# Fitting a minibinder to the TnpV protein

The site on the TnpV protein poses a mixed chemical problem: its helices display hydrophobic side chains close to charged and polar ones. A binder, here a 92-residue minibinder, has to cover the former while leaving the latter either paired or open to water.

Target sequence: MNPYGTRMREHYAKHRATELAAIADPESFFEELGLQIEAEIDTLADQIAGPSDPSEGYLERVGRLTEARTTAESEVLRQHMRPGLTTPPNT

Starting binder: MSKKDYEEIYKFIKEQFEKFLRRNPELDSGSSYQLFLNFGLNLKNFVVKEFIKHKKKQGEKVDEKESEKEILDIALKFFGPYAKRYLEKINQ

In silico complex, binder last:
């Protein structure tokens, strides 16, 4: 299980225990959720990093790519941990 | 790699690990520790890729396997204490 799946399982156990208890196969659920979150992070990190900058040094570029990924991780995880999205609609 | 390149990469990797640890001062859960390991691996891979690309653009011959080994050895100096703590935790 990737770090994002592990983080979401910890979140469900602490803040969404009823939903966690209703999950038939938690290992599979959080493994799949972790992969989805990773893909969202990769996409958002690419968007934040933007196009190549020919004026930057190679270590400046690594710093920018690393910061973009860290920012994307925080934002995507924050979105999946929003308290107001815990109750499914009636339909 | 050259002594100058090694010192630049060492200083850069050190700064990136120090920044991460300031933002994440506690490794108090399995997911926090896994995120630390993932950060370090991604950082190493970014440095390797961009260093090799940089040297090729300068027309310099680069031994890609040796460069990756040297950069990994640098990252391991900052990884090792936390990897040891994690392994000790999971073996309890």
């Amino acid at each position: 299980m990737n770090p994002y799946g592990t983080r979401m399982r910890e979140h469900y156990a602490k803040h969404r225990a009823t939903e966690l208890a209703a999950i038939a196969d938690p290992e599979s659920f959080f493994e799949e959720l972790g992969l989805q979150i990773e893909a969202e992070i990769d996409t958002l990190a690419d968007q934040i990093a933007g196009p190549s900058d020919p004026s930057e040094g190679y270590l400046e570029r690594v710093g920018r790519l690393t910061e973009a990924r860290t920012t994307a991780e925080s934002e995507v995880l924050r979105q999946h941990m929003r308290p107001g999205l815990t109750t499914p609609p009636n339909t | 790699m050259s002594k100058k390149d090694y010192e630049e990469i060492y200083k850069f990797i050190k700064e990136q690990f120090e920044k991460f640890l300031r933002r994440n001062p506690e490794l108090d859960s399995g997911s926090s520790y896994q995120l630390f390991l993932n950060f370090g691996l991604n950082l190493k891979n970014f440095v390797v890729k961009e260093f090799i690309k940089h040297k090729k653009k300068q027309g310099e011959k680069v031994d890609e396997k040796e460069s990756e080994k040297e950069i990994l050895d640098i990252a391991l100096k900052f990884f090792g204490p936390y990897a040891k703590r994690y392994l000790e935790k999971i073996n309890q």

All structures and binding outcomes below come from computation, not measurement. Each mutation is made in the binder, on the best design so far, and is judged against that design.

## p.Phe12Trp

Problem: Phe12, in binder helix 1, rests on target Leu59, Val62 and Gly63. What happens to binding with p.Phe12Trp?

Solution: Predicted binding deteriorates. Tryptophan meets the same residues, while binder Glu8 and Leu43 gain contact with target Leu59 and Thr66, respectively. These contacts do not explain the decline, though the larger ring may fit less comfortably.

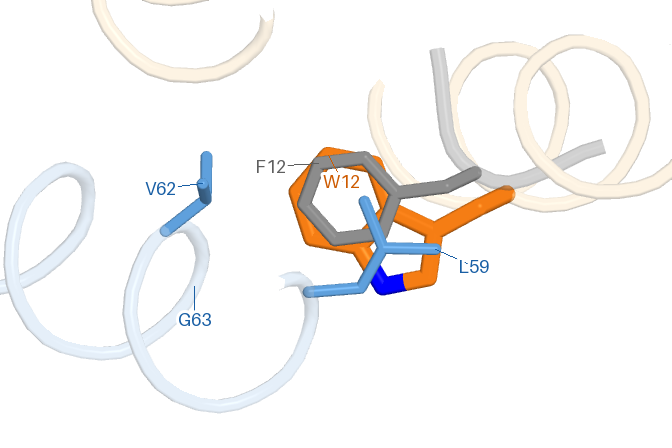
The p.Phe12Trp site, with the old side chain in gray, the new one in orange, and target Leu59, Val62 and Gly63 in blue. Here and below, any dashes link polar atoms that lie close in one sampled model; the description keeps to bonds found in a majority of the models.

## p.Phe46Arg

Problem: Phe46, in binder helix 2, lies against target Val62, Leu65 and Thr66. Does p.Phe46Arg weaken the interaction?

Solution: No, the modelled interaction tightens, and the mutation is carried forward. Arginine still touches Val62 and Leu65 and hydrogen-bonds to Thr66, although it approaches the positive target Arg69. A flexible chain with a polar tip may suit this partly polar patch better than an aromatic ring.

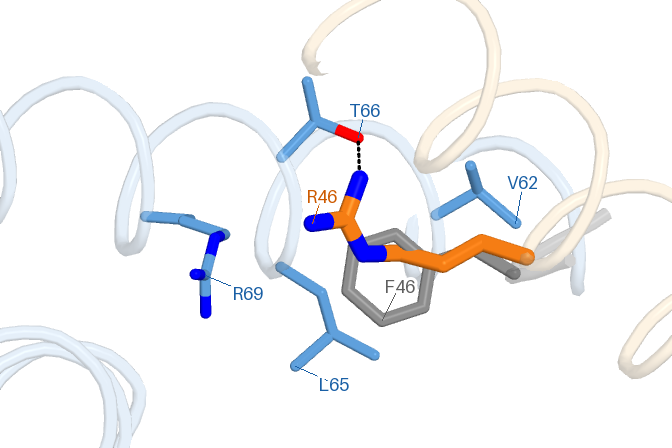
The p.Phe46Arg site with target Val62, Leu65, Thr66 and Arg69.

## p.Glu50Gln

Problem: Glu50, in binder helix 2, contacts target Tyr58, Arg61 and Val62, forming a salt bridge with Arg61. How should p.Glu50Gln rank against the best design so far?

Solution: Level in predicted binding, so Glu50 stays. Glutamine keeps the packing and loses the bridge, but binder Lys53 no longer sits near Arg61. Lost attraction and relieved repulsion may cancel.

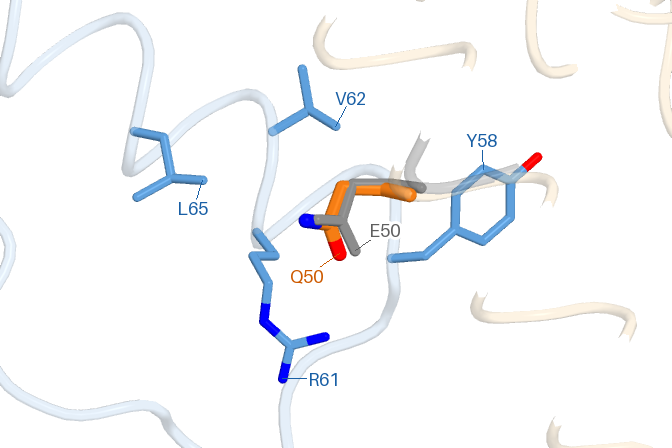
The p.Glu50Gln site with target Tyr58, Arg61 and Val62.

## p.Glu8Trp

Problem: Glu8, in binder helix 1, only grazes target Tyr58 and Leu59. Does p.Glu8Trp make a better or a worse binder?

Solution: A far worse one, by prediction. The mutant cannot be placed reliably on the target, so there are no contacts to explain the drop.

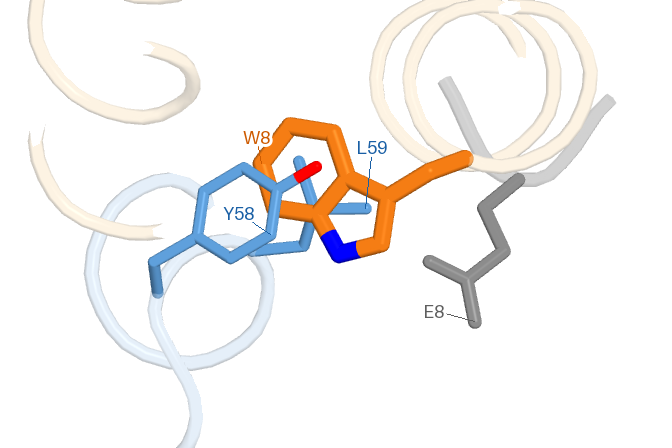
The p.Glu8Trp mutant laid onto the earlier design's pose, beside target Tyr58 and Leu59.

## p.Gln34Tyr

Problem: Gln34, in binder helix 2, touches target Pro3 and Thr6 and hydrogen-bonds to the latter. Say whether p.Gln34Tyr raises binding.

Solution: It doesn't; it lowers predicted binding. Tyrosine retains only Pro3, and binder Ser31 loses its Thr6 contact and its backbone hydrogen bond with target Glu10. The ring probably disturbs a polar network that the slimmer amide supports.

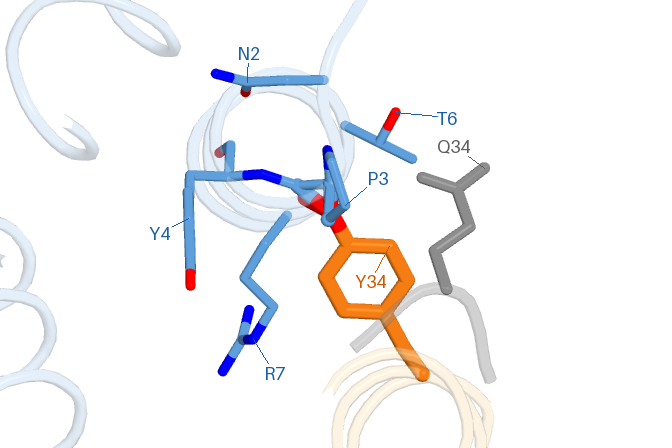
The p.Gln34Tyr site with target Pro3, Tyr4, Thr6 and Arg7.

## p.Ser31Trp

Problem: Ser31, early in binder helix 2, sits against target Thr6 and Arg7, hydrogen-bonds to Arg7 and Glu10, and has a backbone hydrogen bond with Glu10. What happens to binding with p.Ser31Trp?

Solution: Binding is expected to deteriorate. Tryptophan touches target Arg7 and Leu77 but makes none of those bonds. Binder Gln34 loses its packing against Thr6, and binder Leu35 leaves target Pro3 and Tyr4. Losing the hydroxyl probably hurts, with bulk adding to the disruption.

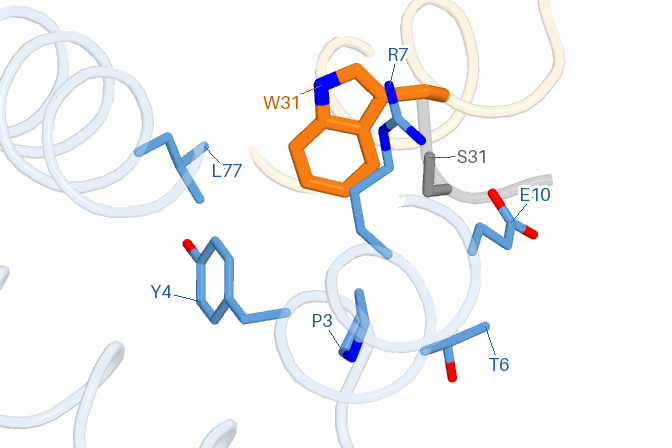
The p.Ser31Trp site with target Thr6, Arg7, Glu10 and Leu77.

## p.Arg46Lys

Problem: Binder Arg46 touches target Val62 and Leu65, hydrogen-bonds to Thr66 and lies near Arg69. Does p.Arg46Lys weaken the interaction?

Solution: No, the computed interaction is essentially unaffected, and Arg46 stays. Lysine keeps the hydrophobic contacts, with neither the hydrogen bond nor the close approach to Arg69. This suggests that a long chain with a charged tip matters more than that particular bond.

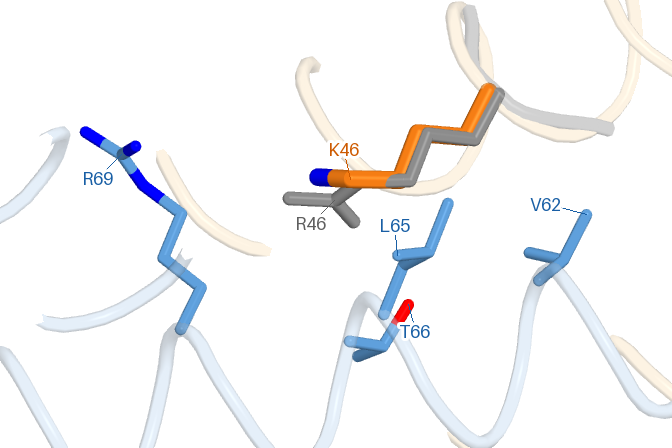
The p.Arg46Lys site with target Val62, Leu65, Thr66 and Arg69.

## p.Arg23Asn

Problem: Arg23, in binder helix 1, forms a salt bridge with target Glu67. Where should p.Arg23Asn rank?

Solution: Level with the best design so far in predicted binding, and it is not kept. Asparagine finds no lasting partner, and binder Arg46 loses its hydrogen bond to target Thr66. The bridge may be dispensable because binder Lys19 also pairs with Glu67.

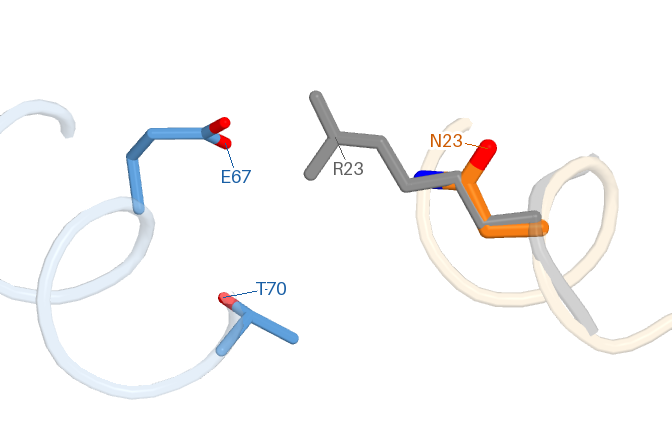
The p.Arg23Asn site with target Glu67 and Thr70.

## p.His54Trp

Problem: His54, in binder helix 2, leans on target Tyr58. Is the binder better or worse with p.His54Trp?

Solution: Neither; it is predicted to be comparable, so His54 stays. Tryptophan also meets Tyr58, while binder Asn38 loses its hydrogen bond to target Tyr4. The larger ring reaches no new partner, which may be why it adds nothing.

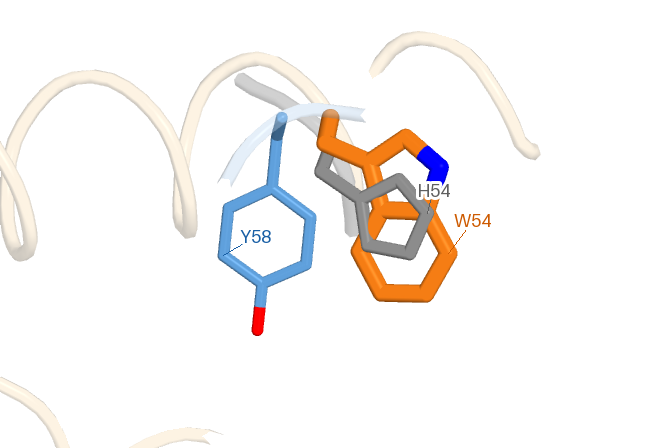
The p.His54Trp site with target Tyr58.

## p.Gln16Lys

Problem: Gln16, in binder helix 1, brushes target Gly63 and Thr66. Say whether p.Gln16Lys raises binding.

Solution: It doesn't; computed binding is flat, and Gln16 remains. Lysine only skims Gly63, and the hydrogen bond from binder Asn38 to target Tyr4 disappears. The new charge apparently has nothing to pair with.

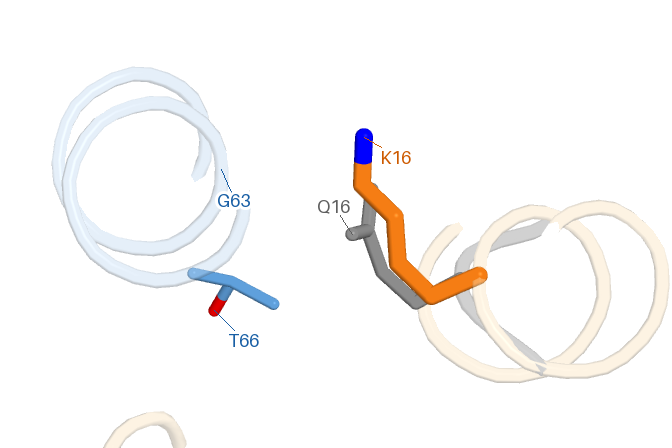
The p.Gln16Lys site with target Gly63 and Thr66.

## p.Phe51Leu

Problem: Phe51, in binder helix 2, lies against target Tyr58. What happens to binding with p.Phe51Leu?

Solution: It is predicted to stay level, and Phe51 is retained. Leucine maintains the Tyr58 contact, suggesting that an aliphatic side chain can do the ring's job here.

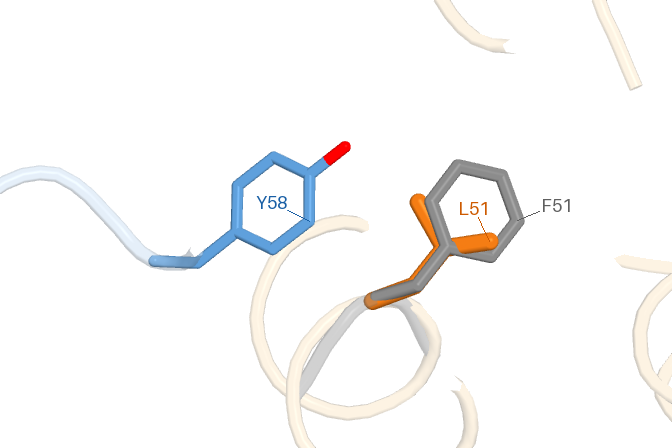
The p.Phe51Leu site with target Tyr58.

## p.Ser31Tyr

Problem: Binder Ser31 touches target Thr6 and Arg7 and hydrogen-bonds to Arg7 and Glu10. Does p.Ser31Tyr weaken the interaction?

Solution: Yes, the modelled interaction weakens. Tyrosine touches target Pro3, Arg7 and Leu77, but of the hydrogen bonds keeps only the backbone one with Glu10. Binder Leu35 loses target Pro3 and Tyr4, and binder Asn38 its bond to Tyr4, although binder Arg23 gains target Thr70. A hydroxyl at the far end of a ring apparently cannot replace serine's.

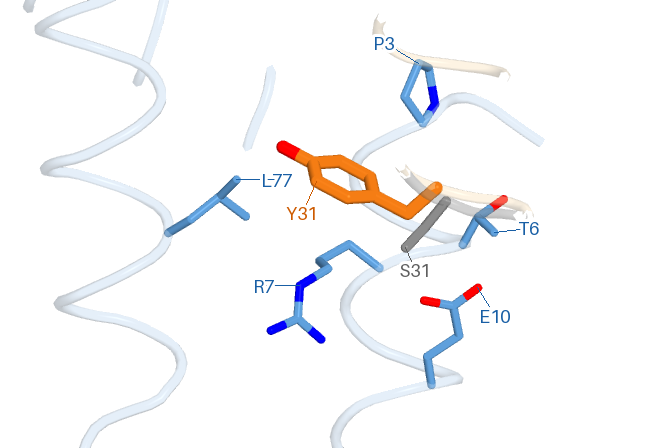
The p.Ser31Tyr site with target Pro3, Arg7, Glu10 and Leu77.

## p.Ile9Val

Problem: Ile9, in binder helix 1, makes marginal contact with target Tyr58 and Leu59. How should p.Ile9Val rank against the best design so far?

Solution: Level in predicted binding, so Ile9 stays. Valine grazes the same pair, so the missing carbon probably contributes little to the interface.

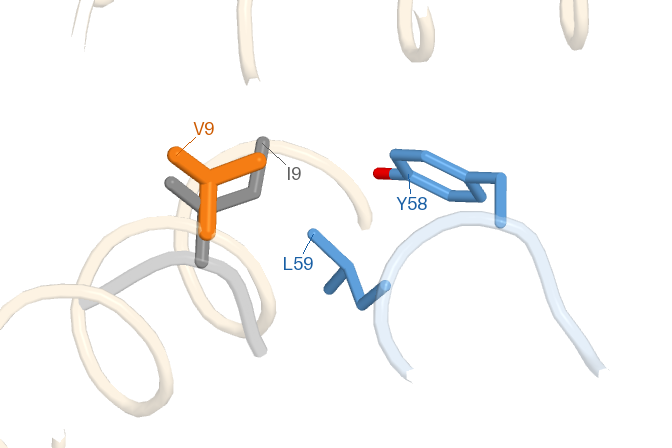
The p.Ile9Val site with target Tyr58 and Leu59.

## p.Phe51Val

Problem: Binder Phe51 contacts target Tyr58. Assess whether p.Phe51Val gives a better or a worse binder.

Solution: Neither; modelled binding is comparable, and Phe51 remains. Valine still reaches Tyr58, and binder Ile9 now settles against that ring too. Together with the leucine mutant, this suggests that hydrophobic side chains of several sizes serve.

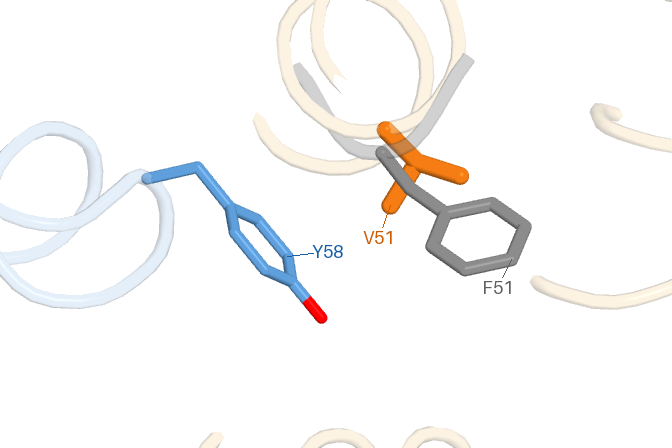
The p.Phe51Val site with target Tyr58.

## p.Glu50Leu

Problem: Binder Glu50 touches target Tyr58, Arg61 and Val62 and pairs its charge with Arg61. Say whether p.Glu50Leu raises binding.

Solution: It doesn't; predicted binding is flat, and the mutation is not kept. Like glutamine, leucine preserves the packing, while both the salt bridge and the approach of binder Lys53 to Arg61 vanish. Covering this surface may matter more than charge.

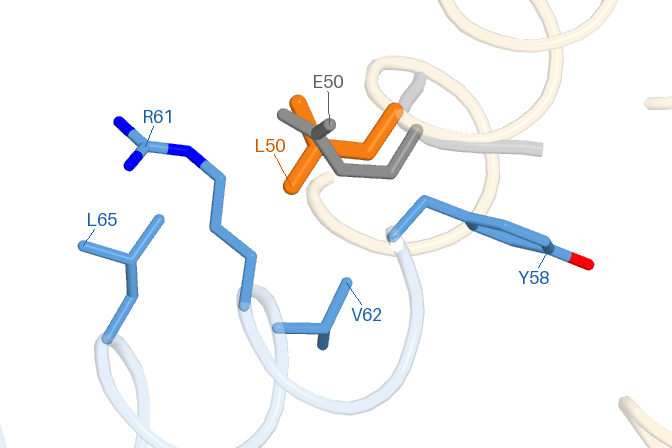
The p.Glu50Leu site with target Tyr58, Arg61 and Val62.

## p.Asn42Asp

Problem: Asn42, in binder helix 2, only just reaches target Arg69. What happens to binding with p.Asn42Asp?

Solution: It is expected to stay level, so Asn42 remains. Aspartate's contact is equally faint, and binder Asn38 loses its hydrogen bond to target Tyr4. The opposite charges presumably sit too far apart for a steady salt bridge.

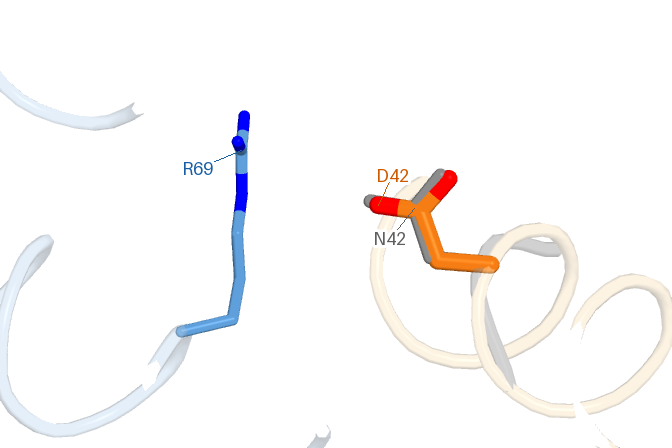
The p.Asn42Asp site with target Arg69.

## p.Ser32Asp

Problem: Ser32, early in binder helix 2, hydrogen-bonds to target Arg7. Does p.Ser32Asp weaken the interaction?

Solution: No, the predicted interaction tightens, and the mutation is carried forward alongside p.Phe46Arg. Aspartate forms a salt bridge with Arg7. The likely benefit is charge attraction at a position already within hydrogen-bonding reach of the arginine.

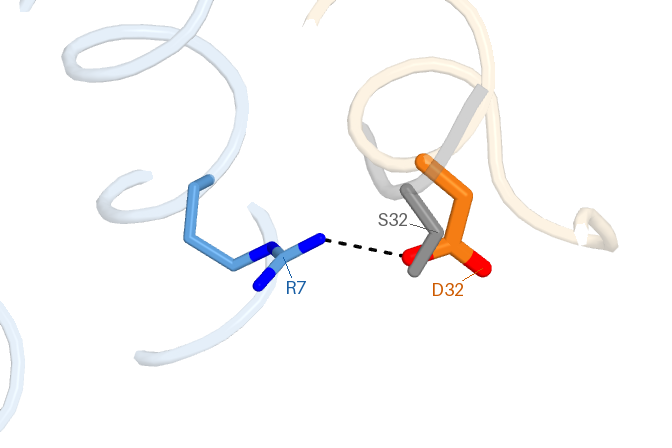
The p.Ser32Asp site with target Arg7.

## p.Ser31Gly

Problem: Binder Ser31, now beside Asp32, still touches target Thr6 and Arg7 and hydrogen-bonds to Arg7 and Glu10. Where should p.Ser31Gly rank?

Solution: Below the best design so far in computed binding. Only the backbone hydrogen bond with Glu10 survives. Since glycine adds no bulk, the loss of serine's own interactions is the likeliest cause shared with the aromatic mutants.

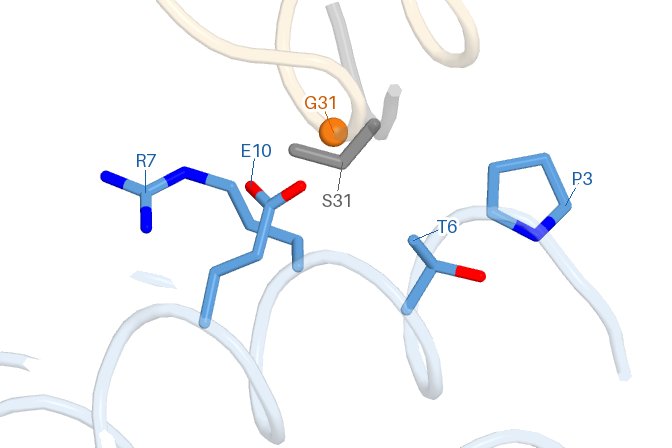
The p.Ser31Gly site with target Thr6, Arg7 and Glu10.

## p.Gly30Leu

Problem: Gly30, at the start of binder helix 2, scarcely contacts target Glu10. Does p.Gly30Leu make a better or a worse binder?

Solution: A better one, by prediction, and the mutation is kept. Leucine rests on target Thr6 and makes a backbone hydrogen bond with Glu10. It probably covers surface that glycine cannot reach, and may also steady the helix's first turn.

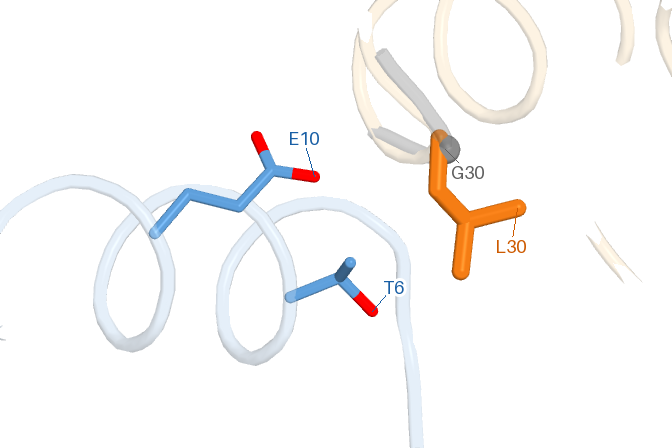
The p.Gly30Leu site with target Thr6 and Glu10.

## p.Gly30Leu + p.Ser32Asp + p.Phe46Arg

The best design overall carries these three mutations. Its predicted binding is far better than that of the start, and its interface is modelled with confidence.

Final binder: MSKKDYEEIYKFIKEQFEKFLRRNPELDSLSDYQLFLNFGLNLKNRVVKEFIKHKKKQGEKVDEKESEKEILDIALKFFGPYAKRYLEKINQ

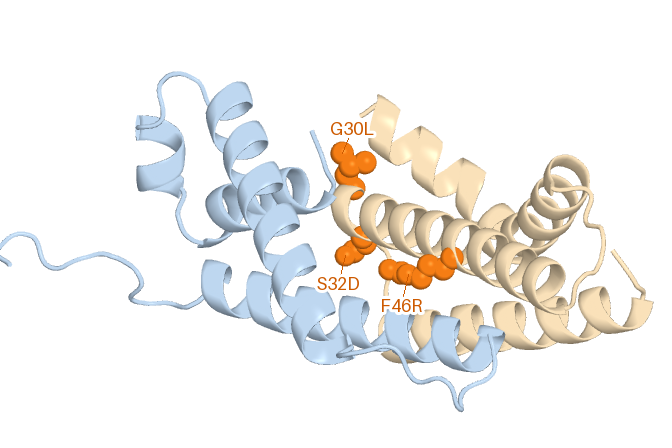
The whole final complex, with the target in pale blue, the binder in pale orange, and the side chains that differ from the start as orange spheres.

## What this target wants from a binder

Opposite target Thr6, Arg7 and Glu10, the predictions favor a closely fitted start to binder helix 2: Leu30 for packing, Ser31 for its small hydrogen-bonding side chain, Asp32 for a salt bridge and Gln34 for its amide. Binder Leu35 covers the neighboring target Pro3 and Tyr4.

Along the target helix bearing Tyr58 through Arg69, they favor phenylalanine over tryptophan at binder position 12, and arginine or lysine over phenylalanine at 46. Binder positions 50, 51 and 54 surround target Tyr58 and tolerate the substitutions tried, all of which preserve that packing. The salt bridges from binder Arg23 and Glu50 each appear dispensable.

The predictions argue against tryptophan at binder positions 8 and 12, tyrosine at 34, and either an aromatic ring or glycine in place of Ser31.